Mutations in a minibinder against a VAC14 homolog

The target was the protein VAC14 homolog from Mesangiospermae.

Target sequence: MADALSVIPAAVLRNLSDKLYEKRKNAALEVEGIVKQLAAAGDHDKITAVIKLLTTEFTYSPQSNHRKGGLIGLAAATVGLTTEAAQHLEVSFCI

Starting binder sequence: SKEEEEYVKKLFKFLGLKPNDKEIVKSFINTLEDEEFKELISKFSKEFLKKLIKILKKYAEKLN

All structures and binding effects described here were computed predictions, and none was measured.

The first variant introduced L15F and S27G into the starting binder, the initial parent. L15 had packed against target I51 and made a backbone hydrogen bond to target T55, while S27 had only grazed target L71. Computed binding went down sharply, and the parent was kept. No reliable bound arrangement emerged. A ring may have crowded position 15, or glycine may have loosened the binder's second helix.

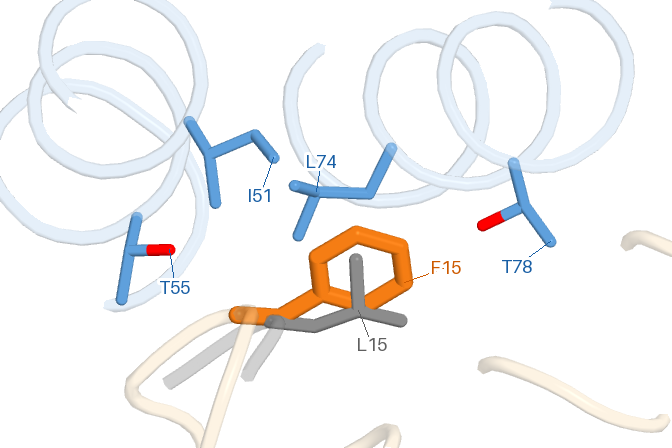
L15F beside target I51, T55, L74 and T78, with the old side chain gray, the new one orange and target residues blue. These views use one predicted model apiece and draw its polar contacts as dashes; a bond that most other predictions lack is treated as absent in the text.

D34N changed a binder loop residue that had hydrogen-bonded to target Y21. The mutation was expected to enhance affinity, and this variant became the parent. N34 kept the hydrogen bond and also packed against the tyrosine, while binder F37 gained a backbone hydrogen bond to it. A neutral amide probably lay against the aromatic ring more comfortably than a carboxylate, although contacts also shifted elsewhere.

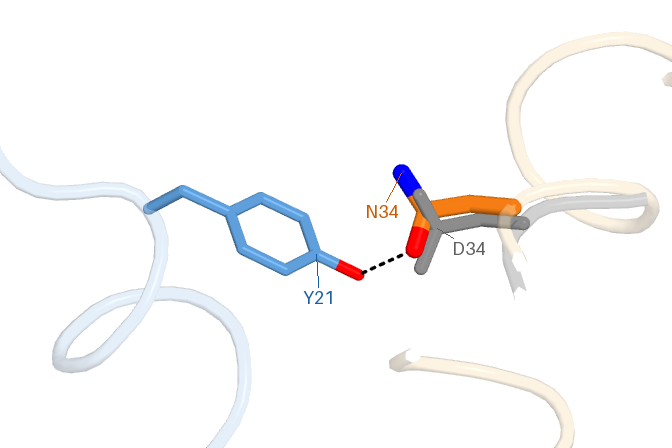
D34N next to target Y21.

L40G and S45G removed two binder side chains: L40 had rested on target K25, and S45 had hydrogen-bonded to target T83. The modelled interaction got stronger, and both mutations were carried forward. G40 only brushed target L29 and E32, as G45 did target V79, but binder F44 now reached target T82 and binder F48 reached target V79. Trimming side chains may have let these rings settle against the target, though neither glycine was tested alone.

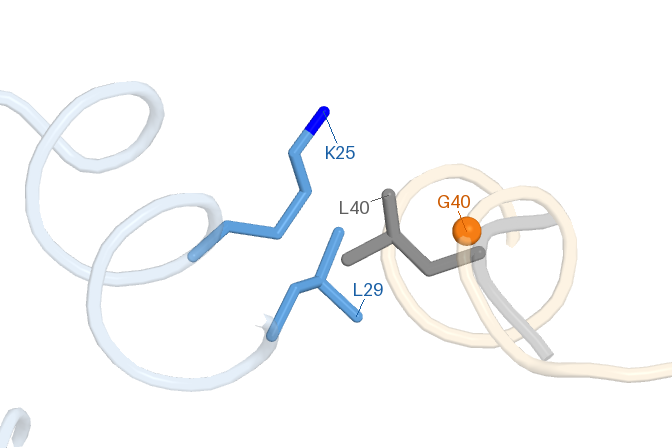
L40G with target K25 and L29.

F14W and I41F enlarged two hydrophobic binder residues. F14 had touched target I51 and L81, and I41 had touched target E32 and V79. The pair was predicted to be harmless but offered no advantage, so the parent stayed. W14 kept the same partners, and F41 added target L29 and A76. Both sites seemed to have room for more bulk without rewarding it.

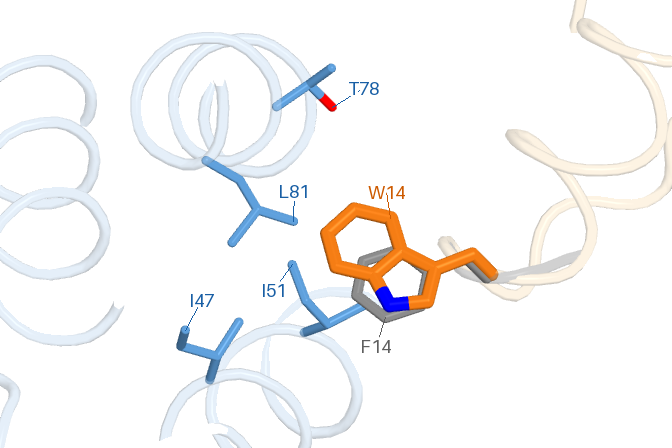
F14W among target I47, I51, T78 and L81.

L52F, in the binder's fourth helix, replaced a leucine that had scarcely reached target T78. Computed binding stayed about level, and the mutation was not kept. F52 packed against that threonine and binder L49 met target V79, but binder F14 lost target L81 and binder F44 lost target T82. The gains and losses may have cancelled out.

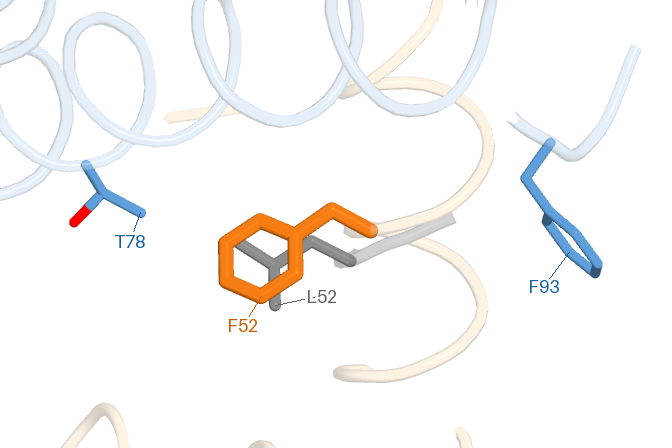
L52F near target T78 and F93.

The next variant combined F14N and K51A. Binder F14 had lain against target I51 and L81, whereas binder K51 had no consistent partner. Affinity was expected to be essentially unchanged, and the parent was retained. N14 barely reached target I51, and A51 made no lasting contact. With both tryptophan and asparagine tolerated in paired mutations, position 14 appeared to contribute less than its packing suggested.

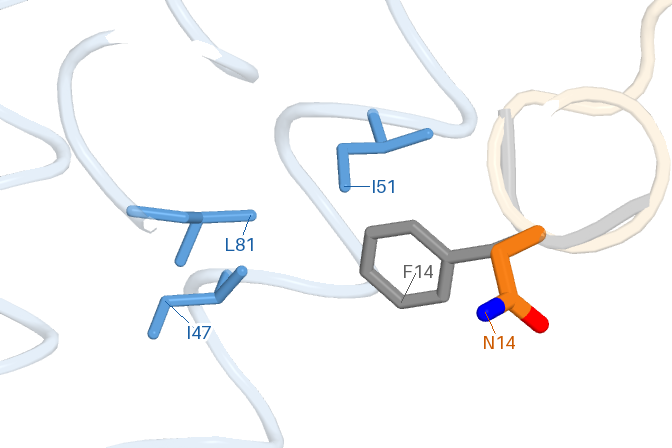
F14N with target I47, I51 and L81.

I41F was then paired with F48D. Binder I41 had contacted target E32 and V79, and binder F48 had spread over target T78, V79, T82 and F93. The combination was predicted to be harmful and was dropped. F41 lay against target A28, L29, E32 and A76, while D48 held no steady contact. Since I41F had been tolerated alongside F14W, the likelier cause was trading the well-packed ring at position 48 for a short, charged side chain.

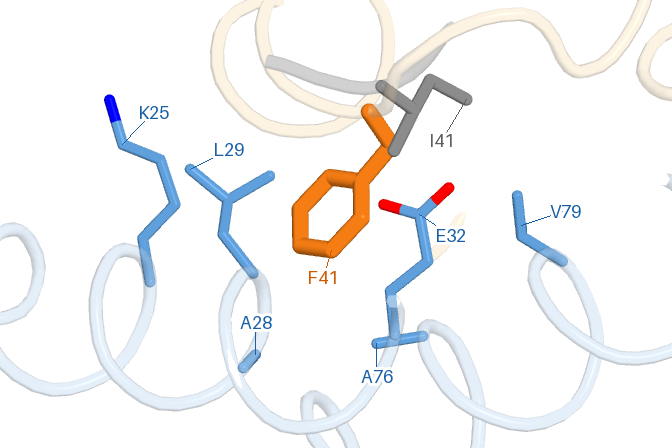
I41F among target K25, A28, L29, E32, A76 and V79.

L15R and F37L altered separate parts of the interface. Binder L15 had touched target I51 and formed a backbone hydrogen bond to target T55, and binder F37 had covered target I72, A75 and A76. The modelled interaction got much weaker, leaving the parent in place. The binder could not be placed with confidence. Arginine may have put a charge into a nonpolar site, and leucine may have underfilled the space left by the ring.

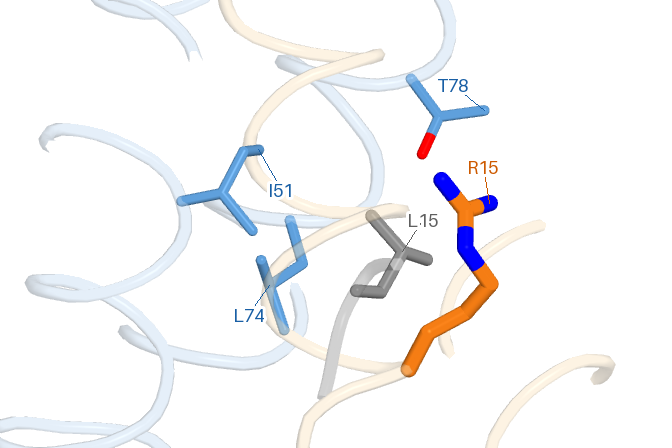
L15R, overlaid on the parent's pose, with target I51, L74 and T78.

F37H and F44Y made two binder rings more polar. F37 had sat on target I72, A75 and A76, and F44 on target T82. Computed binding fell steeply, and neither mutation was adopted. Y44 kept target T82 and added A86, but H37 had no stable partner, and binder N34 lost its hold on target Y21. This suggested that histidine suited the nonpolar patch poorly, although a cost from the tyrosine could not be excluded.

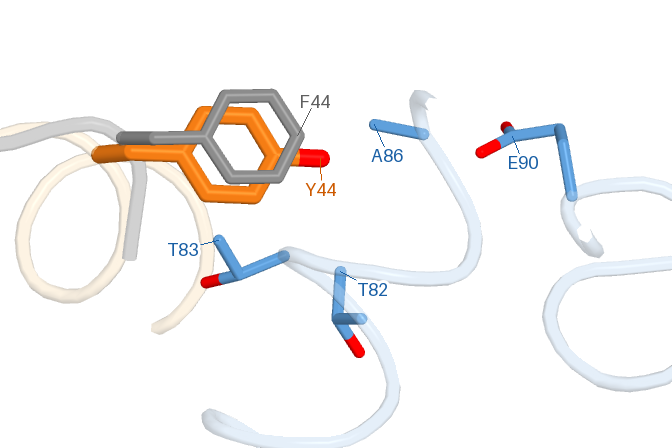
F44Y beside target T82, T83, A86 and E90.

Another variant carried Y7F and E36I. Binder Y7 had leaned on target F93, while binder E36 had packed against target Y21, close to the like charge of target E22. The mutations were expected to reduce affinity greatly and were discarded. F7 touched target S92 and F93. I36 moved onto target A75 and A76, and binder N34 parted from target Y21. The new hydrophobic residue may have competed for the patch used by binder F37, outweighing any relief of charge repulsion, though Y7F could also have contributed.

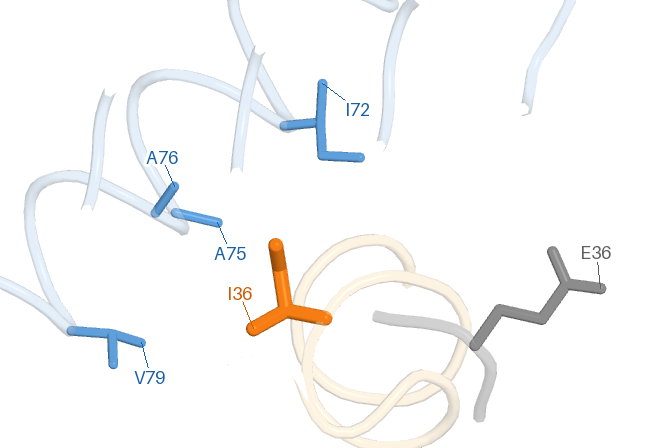
E36I with target I72, A75, A76 and V79, the parent overlaid on the variant's pose.

L32E and F37L changed binder residues that shared a surface: L32 had touched target A75, and F37 had touched target I72, A75 and A76. This pair was predicted to be very harmful, so the parent stood. There was no dependable model of the complex to inspect. Burying a carboxylate beside the target's alanine would plausibly be costly, as would replacing the neighbouring ring with something smaller, but the effects could not be separated.

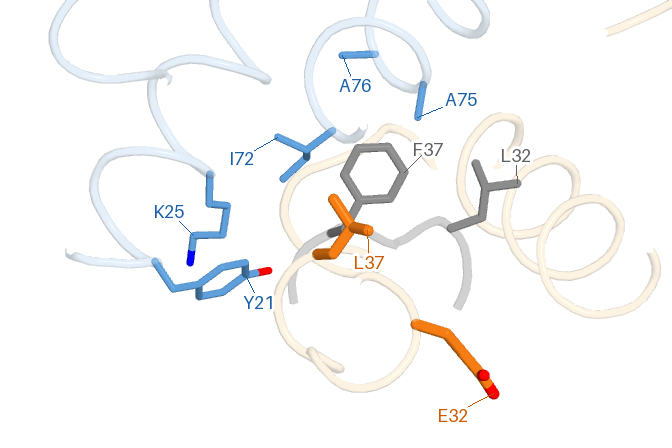
F37L and L32E with target Y21, K25, I72, A75 and A76.

F28L was tried with E36Y. Binder F28 had rested on target L74 and A75, and binder E36 had lain on target Y21 near E22. The modelled interaction weakened, and the variant was set aside. The binder shifted, with Y36 packing against target A28, L29, I72, A75, A76 and V79 and hydrogen-bonding to target E32. Binder L28 only skimmed target L71, and binder N34 lost target Y21. The broad contact of Y36 apparently did not make up for what was given up.

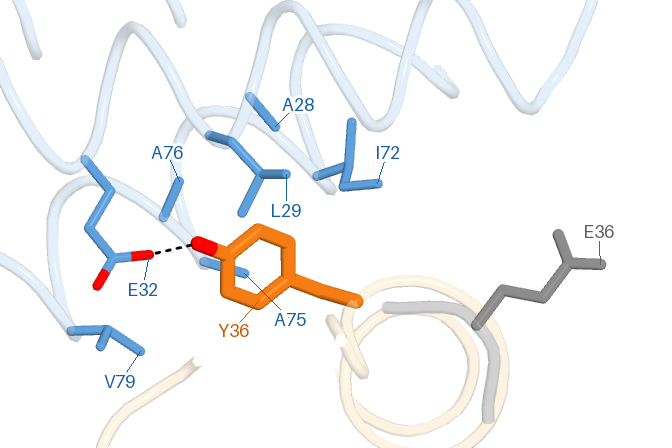
E36Y with target A28, L29, E32, I72, A75, A76 and V79, the parent overlaid on the variant's pose.

G45F and K51F added rings to the binder's fourth helix, where G45 had just reached target V79 and K51 had lacked a regular contact. Computed binding went down, and the parent was kept. F45 packed against target V79 and T83, while F51 found no steady partner. Binder F44 lost target T82 and binder F48 lost target V79, contacts that had arrived with the glycines. Bulk at position 45 may therefore have propped the helix away from the target.

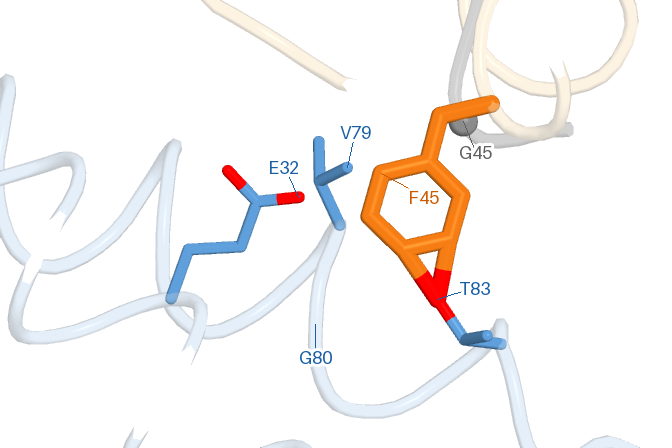
G45F near target E32, V79, G80 and T83.

F37D came together with K51L. Binder F37, in the third helix, had covered target I72, A75 and A76, while binder K51 had no lasting partner. The pair was expected to reduce affinity severely and was not adopted. No trustworthy bound structure was obtained. A carboxylate facing the nonpolar patch was the likelier cause, in keeping with the large predicted losses in the other variants that replaced F37.

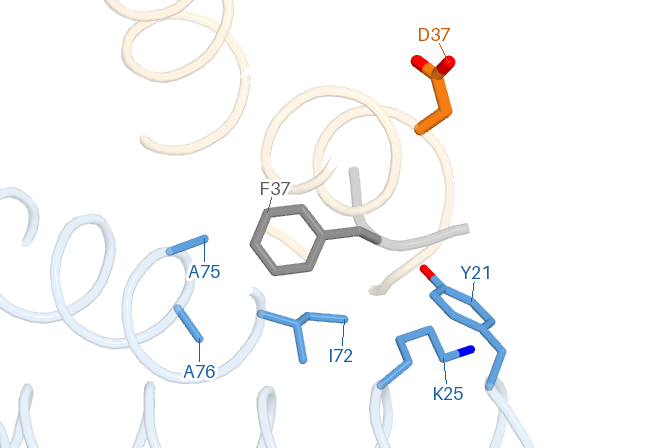
F37D, overlaid on the parent's pose, with target Y21, K25, I72, A75 and A76.

I24L and I41L changed side-chain branching without changing size. Binder I24 had packed against target L71, and binder I41 against target E32 and V79. The pair was predicted to be helpful, and this variant became the parent. L24 only grazed target Y60 and L71, while L41 kept target V79 and left target E32. Binder F37 gained target L29, and binder F44 gained target A86. The altered shapes may have let these rings seat better, though neither mutation could be credited individually.

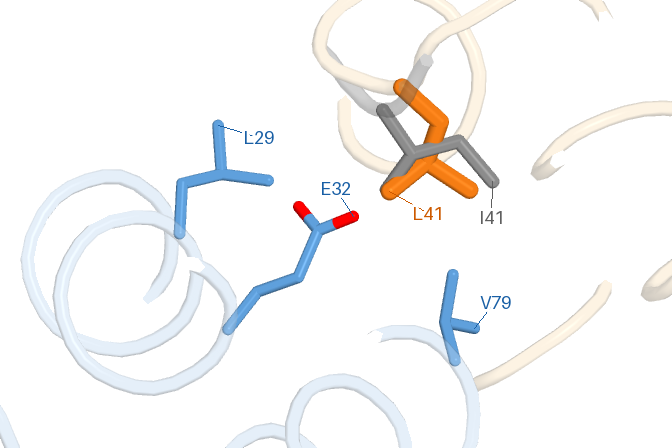
I41L with target L29, E32 and V79.

Y7F was next combined with T31E. Binder Y7 had rested on target I95, and binder T31, in the second helix, on target I72. Computed binding dropped steeply, and the parent was retained. F7 had no consistent partner, while E31 lay against target L71 and I72. A charge beside these nonpolar residues may have been costly, but both variants carrying Y7F fared very poorly, so the missing hydroxyl could also have mattered.

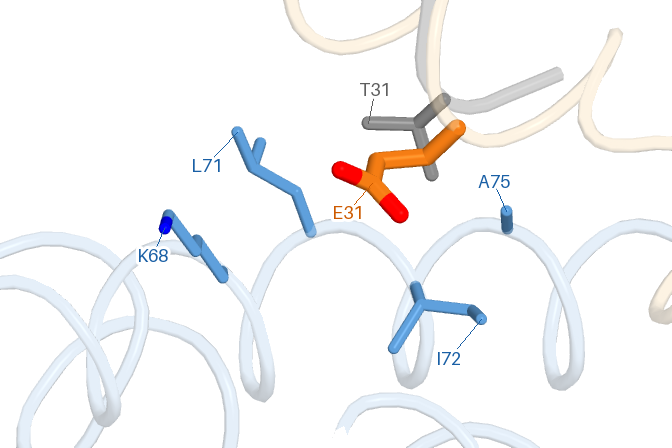
T31E near target K68, L71, I72 and A75.

The best design carried I24L, D34N, L40G, I41L and S45G. It was predicted to bind far better than the starting binder, and its interface was modelled with confidence.

Final binder sequence: SKEEEEYVKKLFKFLGLKPNDKELVKSFINTLENEEFKEGLSKFGKEFLKKLIKILKKYAEKLN

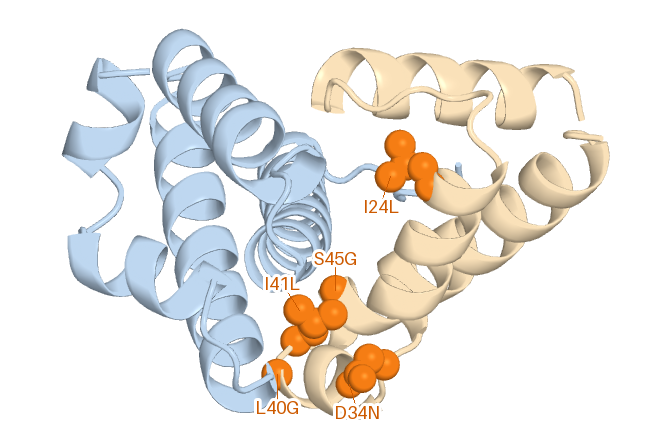
The final complex, with the target pale blue, the binder pale orange and side chains that differ from the start as orange spheres.

Overall, the predictions favored hydrophobic cover over the target's helical surface from L71 to A86. Phenylalanine at binder position 37, on target I72, A75 and A76, appeared central, supported by phenylalanines at 28 and 48 and leucines at 15 and 32, although all this evidence came from paired mutations. They also favored a neutral amide at binder position 34 against target Y21, glycines at 40 and 45 together, and leucines at 24 and 41 together. Binder position 14 accepted varied side chains, and extra bulk at 41 or 52 brought no evident gain. The predictions argued against charges at binder positions 15, 31, 32, 37 and 48, large hydrophobic residues at 36 or 45, and possibly the loss of tyrosine at 7.